The target is a DNA-binding protein from Thermoprotei, or possibly one domain of it.

Target sequence: MVSRVNRANVLYRSYDEVKALVVLTIISFIRKTKGSAITFTAKKIAVSAGLPAQPVILTLVKDVLENLSKEGLIDVYSRTSHGVKYMITKSSALWLIAKGEKKKPLRSSYLETIIPMITKRKSILK

The design is a minibinder of 66 residues, starting from this sequence: MKEYDEYPVLDIEEVNSAEELLEYWKKYGKIGLLDPRDDGIIVFFDNPEDMVEYFKEKKAEIYELN

Predicted starting complex, target first:
């Protein structure tokens, strides 16, 4: 599960762990917002997830966000020379799950391996 | 998002009153509010009441509106 770059107290997390933290952070944003659509950046996600805002970590977070976009769970709102802003709306399956409104399971090959983590942590975080 | 590209986005720090926001809502039906202090996050709303509540909360965090 965990891949280490150096000795036992590794600062880095596995790709699946980063993926889970990103998704849980997005769920948290959805639960806290008064809005019906919100935007965010890779940096905002990383900081909110408690991940270091180092270039290698931001690249991993961005890779997760791009893959979520490819599966239609989030969208790209804007791409500029200063970065990418992503958006999630009420129409997303992830939004519906975060609000407790979706009855059927999330169908995502990208997220398949982390769905149990998300389900357990979402219940605990209530 | 093709739909959201049509809606104006207003910087919370540059809007003077909730009445100004409501005028934009009447004209466009939906607007986004950008918070420059929160990494430029933009929020959209289903109704003007939630928009005004959010706006007032954000202005209170910065300073009271005149």

The site centers on the target strand that runs from S36 to F40. Beside it lie the loop residues K34 and G35, K44 in a helix, and neighboring strands that carry Y77, K85 and M87. All structures and effects on binding described here are computed, and none has been measured. Each trial makes one mutation in the parent, which is the best design up to that point.

## Trial 1: L34E

Q: Binder L34, in the second strand, only grazes target K85. What does the mutation L34E do?

A: Computed binding goes up, and L34E is carried forward. The glutamate makes no lasting contact with the target, but the interface shifts around it. Binder Y4 reaches target Y77, binder I41 meets target I38, and the backbone hydrogen bond of binder G40 moves from target K85 to T39. Binder D39 loses its contacts with target T41 and K44. The gain may come from this reseating, or from placing a negative charge near a lysine-rich surface.

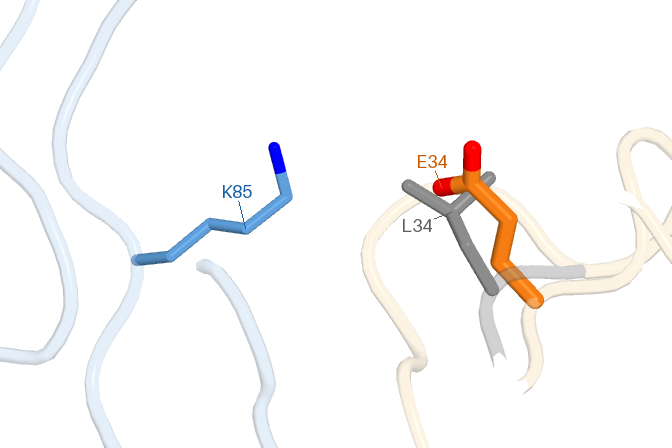
L34E is shown near target K85, with the old side chain in gray, the new one in orange and target residues in blue. These views use one predicted model apiece and draw its polar contacts as dashes; the description keeps to bonds found in a majority of the models.

## Trial 2: K2N

Q: Binder K2 sits in the first helix and has no persistent contact with the target. How does K2N fare?

A: It is predicted to be neutral, so the parent stays. The asparagine donates a hydrogen bond to the backbone of target V76, while binder M1 loses touch with target M87. The two changes may cancel, or an exposed hydrogen bond may add little because water already satisfies both partners.

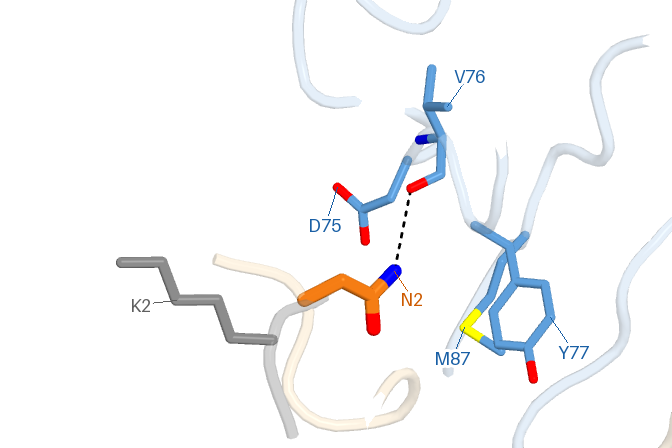
K2N is shown with target D75, V76, Y77 and M87.

## Trial 3: E57F

Q: In the parent, binder E57 of the third helix just brushes target K34. What happens with E57F?

A: The design ranks about the same, and the mutation is not kept. The phenylalanine finds no stable partner on the target. Since trading an acid for an aromatic ring matters so little, this position probably lies outside the working interface.

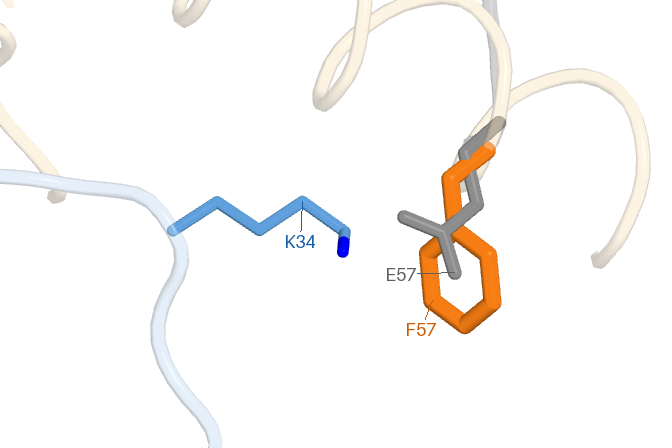
E57F is shown with target K34.

## Trial 4: V9F

Q: Binder V9, in the first strand, makes marginal contact with target Y77. What is the effect of V9F?

A: The variant underperforms in silico and is dropped. Its ring gets no better hold on target Y77 than valine did. Elsewhere, binder F44 adds a backbone hydrogen bond to target S36, but binder M1 separates from target M87 and binder E53 from target K34. The larger side chain may disturb the surrounding packing without supplying useful contact of its own.

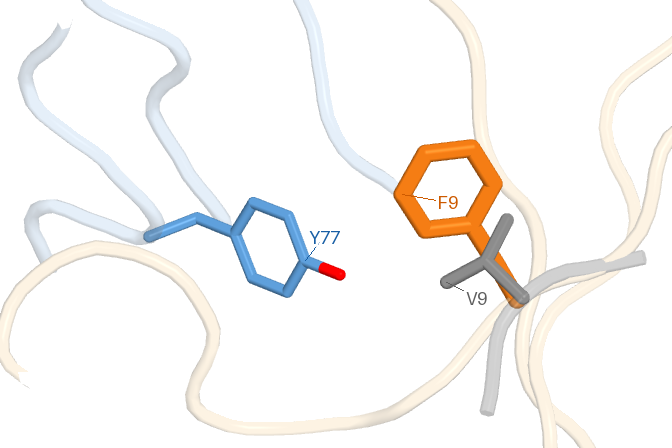
V9F is shown with target Y77.

## Trial 5: E53F

Q: From the third helix, binder E53 rests against target K34 and forms a salt bridge with it. How does E53F compare?

A: Computed binding is essentially unchanged, and the parent keeps E53. The phenylalanine still lies against the lysine, although the salt bridge is gone. Lysine has a long hydrocarbon stem that a ring can cover, so nonpolar contact may substitute for the charge pair, or the pair may be worth little.

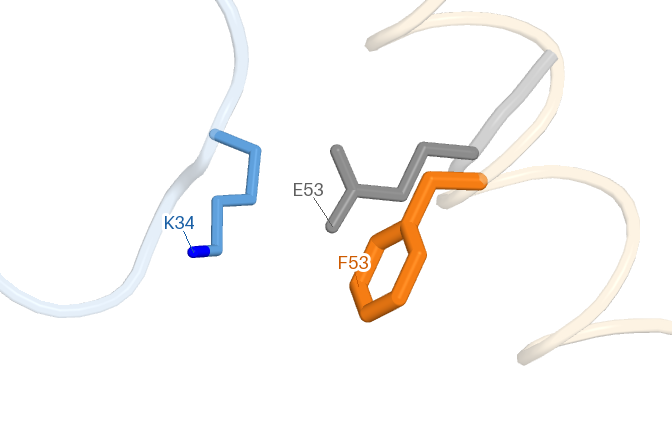
E53F is shown with target K34.

## Trial 6: F44L

Q: Binder F44, in the third strand, pairs its backbone with target S36 and A37 and sets its ring against target A37, Y77 and M87. What follows from F44L?

A: The design ranks far worse and is discarded. Leucine preserves the strand pairing and the contact with target A37, but falls short of Y77 and M87. Binder M1 also loses target D75 and M87, and binder Y4 loses target A37. New contacts, including a salt bridge from binder E34 to target K85, do not make up the difference. The ring appears to organize a hydrophobic cluster that leucine cannot sustain.

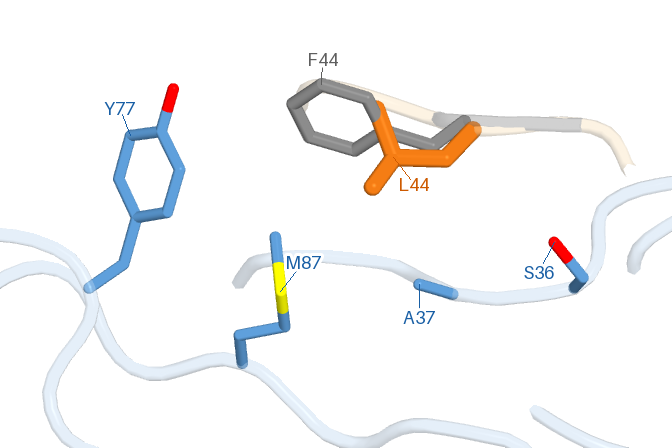
F44L is shown with target S36, A37, Y77 and M87.

## Trial 7: V43T

Q: Binder V43, also in the third strand, leans on target I38. Where does V43T leave the design?

A: It performs on a par with the parent in silico and is not adopted. Threonine keeps the contact with target I38. Binder I41 slips away from target I38 and F40, and binder E57 replaces E53 against target K34. Threonine has nearly the same branched shape as valine and suits strands well, which may be why its hydroxyl is tolerated.

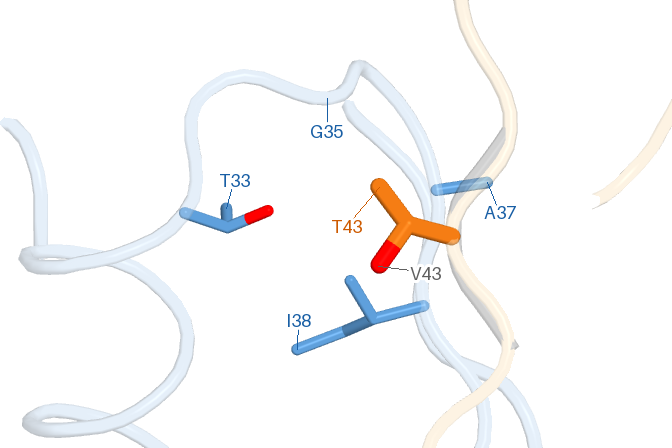
V43T is shown with target T33, G35, A37 and I38.

## Trial 8: D39Q

Q: Binder D39, in the loop before the third strand, has only a glancing contact with target K44 in the parent. What does D39Q change?

A: The predicted effect is neutral, and D39 stays. Glutamine is just as loosely associated with the lysine. Removing the negative charge has no evident cost, which suggests that this aspartate contributes little in the current pose.

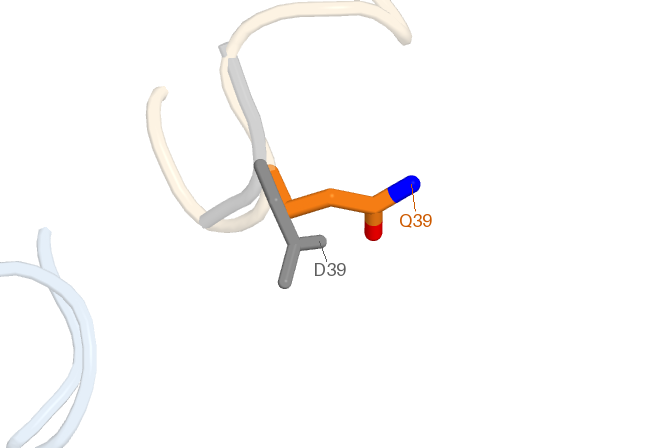
D39Q is shown alone, with no target residue near enough to be drawn.

## Trial 9: V43L

Q: The parent has valine at binder position 43, in contact with target I38. How does V43L rank?

A: It ranks level with the parent and is set aside. Leucine also meets target I38, while binder F44 gains a backbone hydrogen bond to target S36 and binder E53 loses its packing against target K34. Valine, threonine and leucine all serve here, so the position seems to need modest contact more than an exact fit.

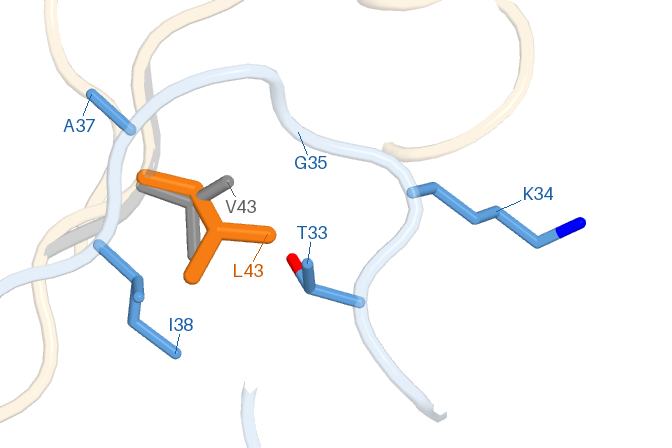
V43L is shown with target T33, K34, G35, A37 and I38.

## Trial 10: F44I

Q: The ring of binder F44 touches target A37, Y77 and M87. What is the result of F44I?

A: Computed binding goes down, and the parent retains F44. Like leucine, isoleucine keeps the backbone pairing and the contact with target A37 but misses Y77 and M87. Binder M1 and Y4 lose the same contacts as they did with leucine, while binder Y54 and E57 move against target K34. The loss is smaller than with leucine, perhaps because isoleucine favors strands, but it again seems a poor substitute for the ring.

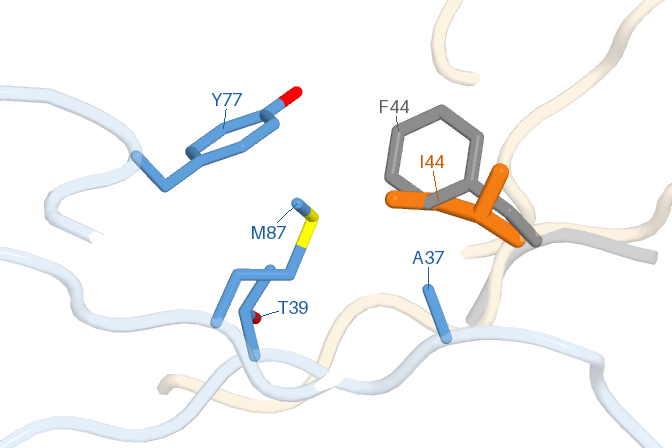
F44I is shown with target A37, T39, Y77 and M87.

## Trial 11: F44D

Q: Binder F44 lies on the largely nonpolar patch formed by target A37, Y77 and M87. What does the charged substitution F44D do?

A: It is predicted to be strongly deleterious and is rejected. The complex is not modelled reliably enough to describe its contacts. A likely reason is that aspartate is too short to cover the patch and would have to shed water to bury its charge there.

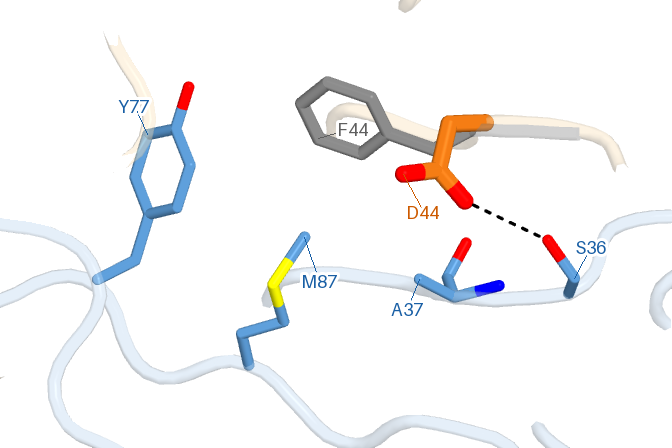
F44D is shown with target S36, A37, Y77 and M87.

## Trial 12: D46R

Q: Binder D46, in the loop after the third strand, nestles against target S36, hydrogen bonds to it through both backbone and side chain, and forms a salt bridge with target K90. How does D46R fare?

A: The variant ranks worse, so D46 remains. Arginine makes none of those interactions and brings a positive charge close to target K90. Binder Y4 also loses contact with target Y77. Charge repulsion and the missing hydrogen bonds probably both contribute, though this trial cannot separate them.

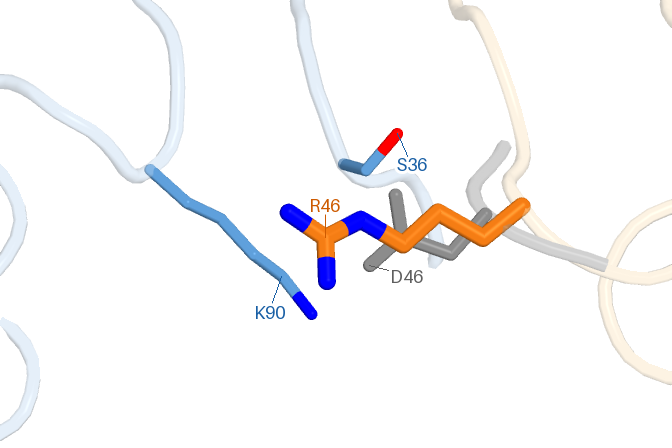
D46R is shown with target S36 and K90.

## Trial 13: G40Q

Q: Binder G40, in the loop leading into the third strand, makes a backbone hydrogen bond to target T39. What comes of G40Q?

A: It underperforms the parent in silico and is not carried forward. The hydrogen bond disappears, and the glutamine only skims target T39 and T41. Binder I41 loses target I38, and binder I42 loses target K85. Glycine can adopt backbone angles that other residues find costly, and the loop may need that freedom to lie close to the target.

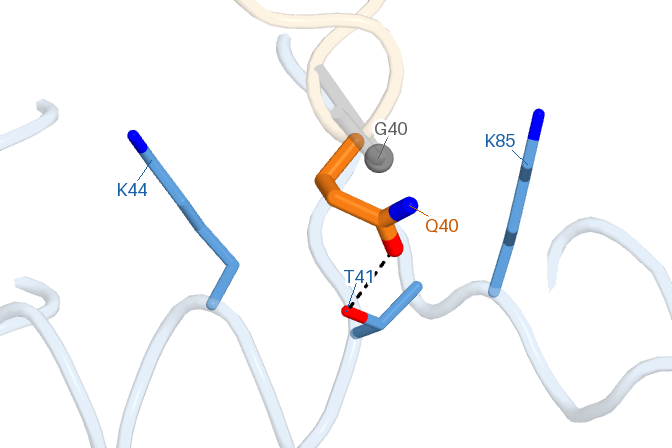
G40Q is shown with target T41, K44 and K85.

## Trial 14: M1S

Q: Binder M1, at the N-terminus, lies against target D75, M87 and T89. What happens with M1S?

A: This design outperforms the parent in silico and becomes the new parent, carrying both M1S and L34E. Serine gives up the methionine's side-chain contacts and instead forms a backbone-to-backbone hydrogen bond with target V76. The salt bridge between binder E53 and target K34 is lost. A smaller side chain may let the terminus settle against the edge of the target strand.

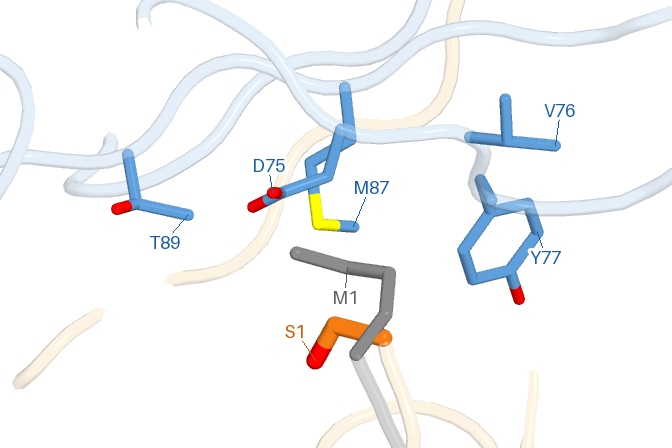
M1S is shown with target D75, V76, Y77, M87 and T89.

## Trial 15: I62V

Q: Binder I62, in the third helix, has no sustained contact with the target. What is the effect of I62V?

A: Computed binding holds steady, and the parent is unchanged. Valine likewise stays clear of the target. Trimming a single carbon away from the interface apparently leaves the binding surface undisturbed.

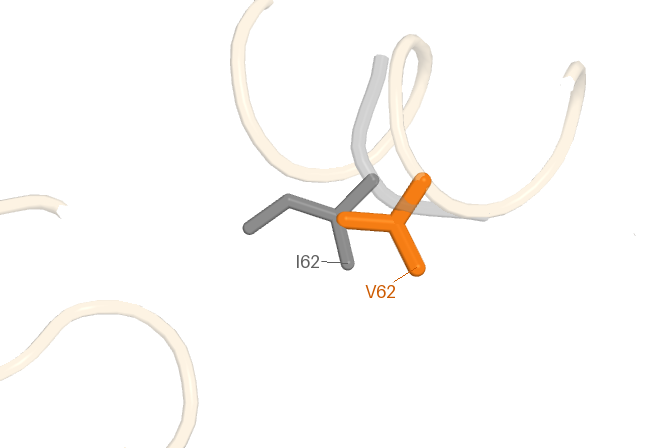
I62V is shown alone, as no target residue lies close enough to be drawn.

## Trial 16: F44M

Q: In the current parent, binder F44 still contacts target A37, Y77 and M87. How does F44M compare?

A: Computed binding falls sharply, and the mutation is dropped. Methionine reaches all of those residues and keeps the strand pairing, although binder S1 loses its hydrogen bond to target V76. The contacts alone do not explain so large a loss. Taken with the leucine, isoleucine and aspartate results, it suggests that the patch favors a flat, rigid aromatic ring, and that simply reaching the same neighbors is not enough.

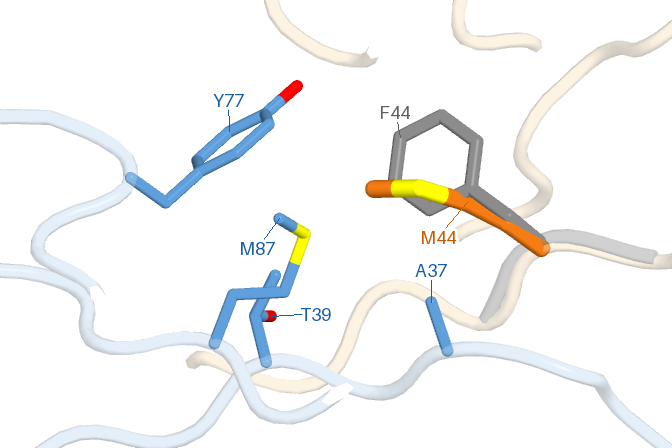
F44M is shown with target A37, T39, Y77 and M87.

## Trial 17: Y4L

Q: Binder Y4, in the first helix, spreads across target A37, Y77, M87 and T89. What does Y4L do?

A: It is predicted to be neutral and is not kept. Leucine touches only target M87. Binder S1 loses its bond to target V76 and binder F44 loses target M87, while binder D5 comes up against target Y77. The contacts do not make clear why this costs so little, and the result cautions against crediting the V76 hydrogen bond alone for the gain from M1S.

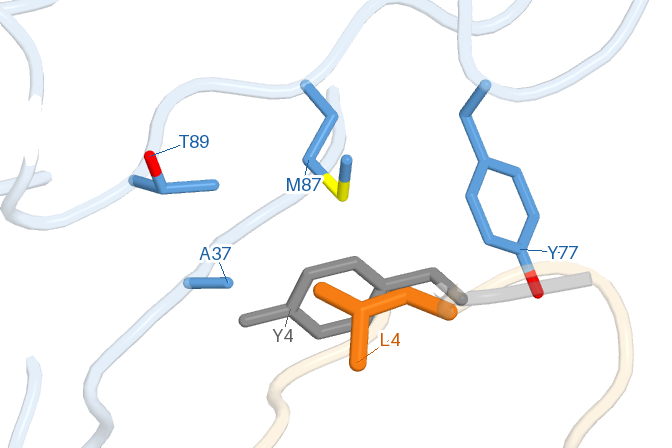
Y4L is shown with target A37, Y77, M87 and T89.

## The resulting design

The best design overall is the one from trial 14, with M1S and L34E. It ranks better than the starting design, and its interface is predicted with confidence.

Final sequence: SKEYDEYPVLDIEEVNSAEELLEYWKKYGKIGLEDPRDDGIIVFFDNPEDMVEYFKEKKAEIYELN

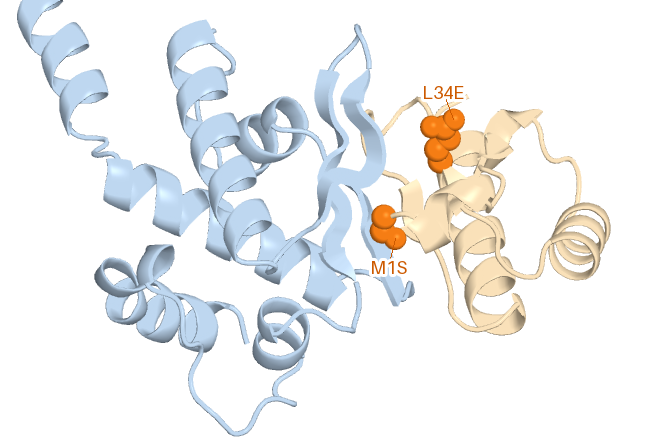
The whole final complex is shown with the target in pale blue, the binder in pale orange and the side chains that differ from the start as orange spheres.

## What this target wants from a binder

The predictions favor a binder strand that pairs with the target backbone, with binder I42 opposite target T39 and binder F44 opposite target S36 and A37. Position 44 is the most sensitive one tested. Phenylalanine there, over target A37, Y77 and M87, ranks above every replacement tried.

On either side of that strand, the predictions favor glycine at binder position 40, close to target T39, and aspartate at 46, engaging target S36 and K90. They also prefer serine to methionine at position 1 and glutamate to leucine at 34. Binder D38, I41, I42 and F45 contact the target too, but were never varied.

Binder positions 2, 4, 39, 43, 53, 57 and 62 tolerate the substitutions tried, with no predicted gain. The changes to avoid, by these computations, are an aliphatic or charged residue at position 44, a positive charge at 46 next to target K90, a long side chain at 40 and a bulky ring at 9.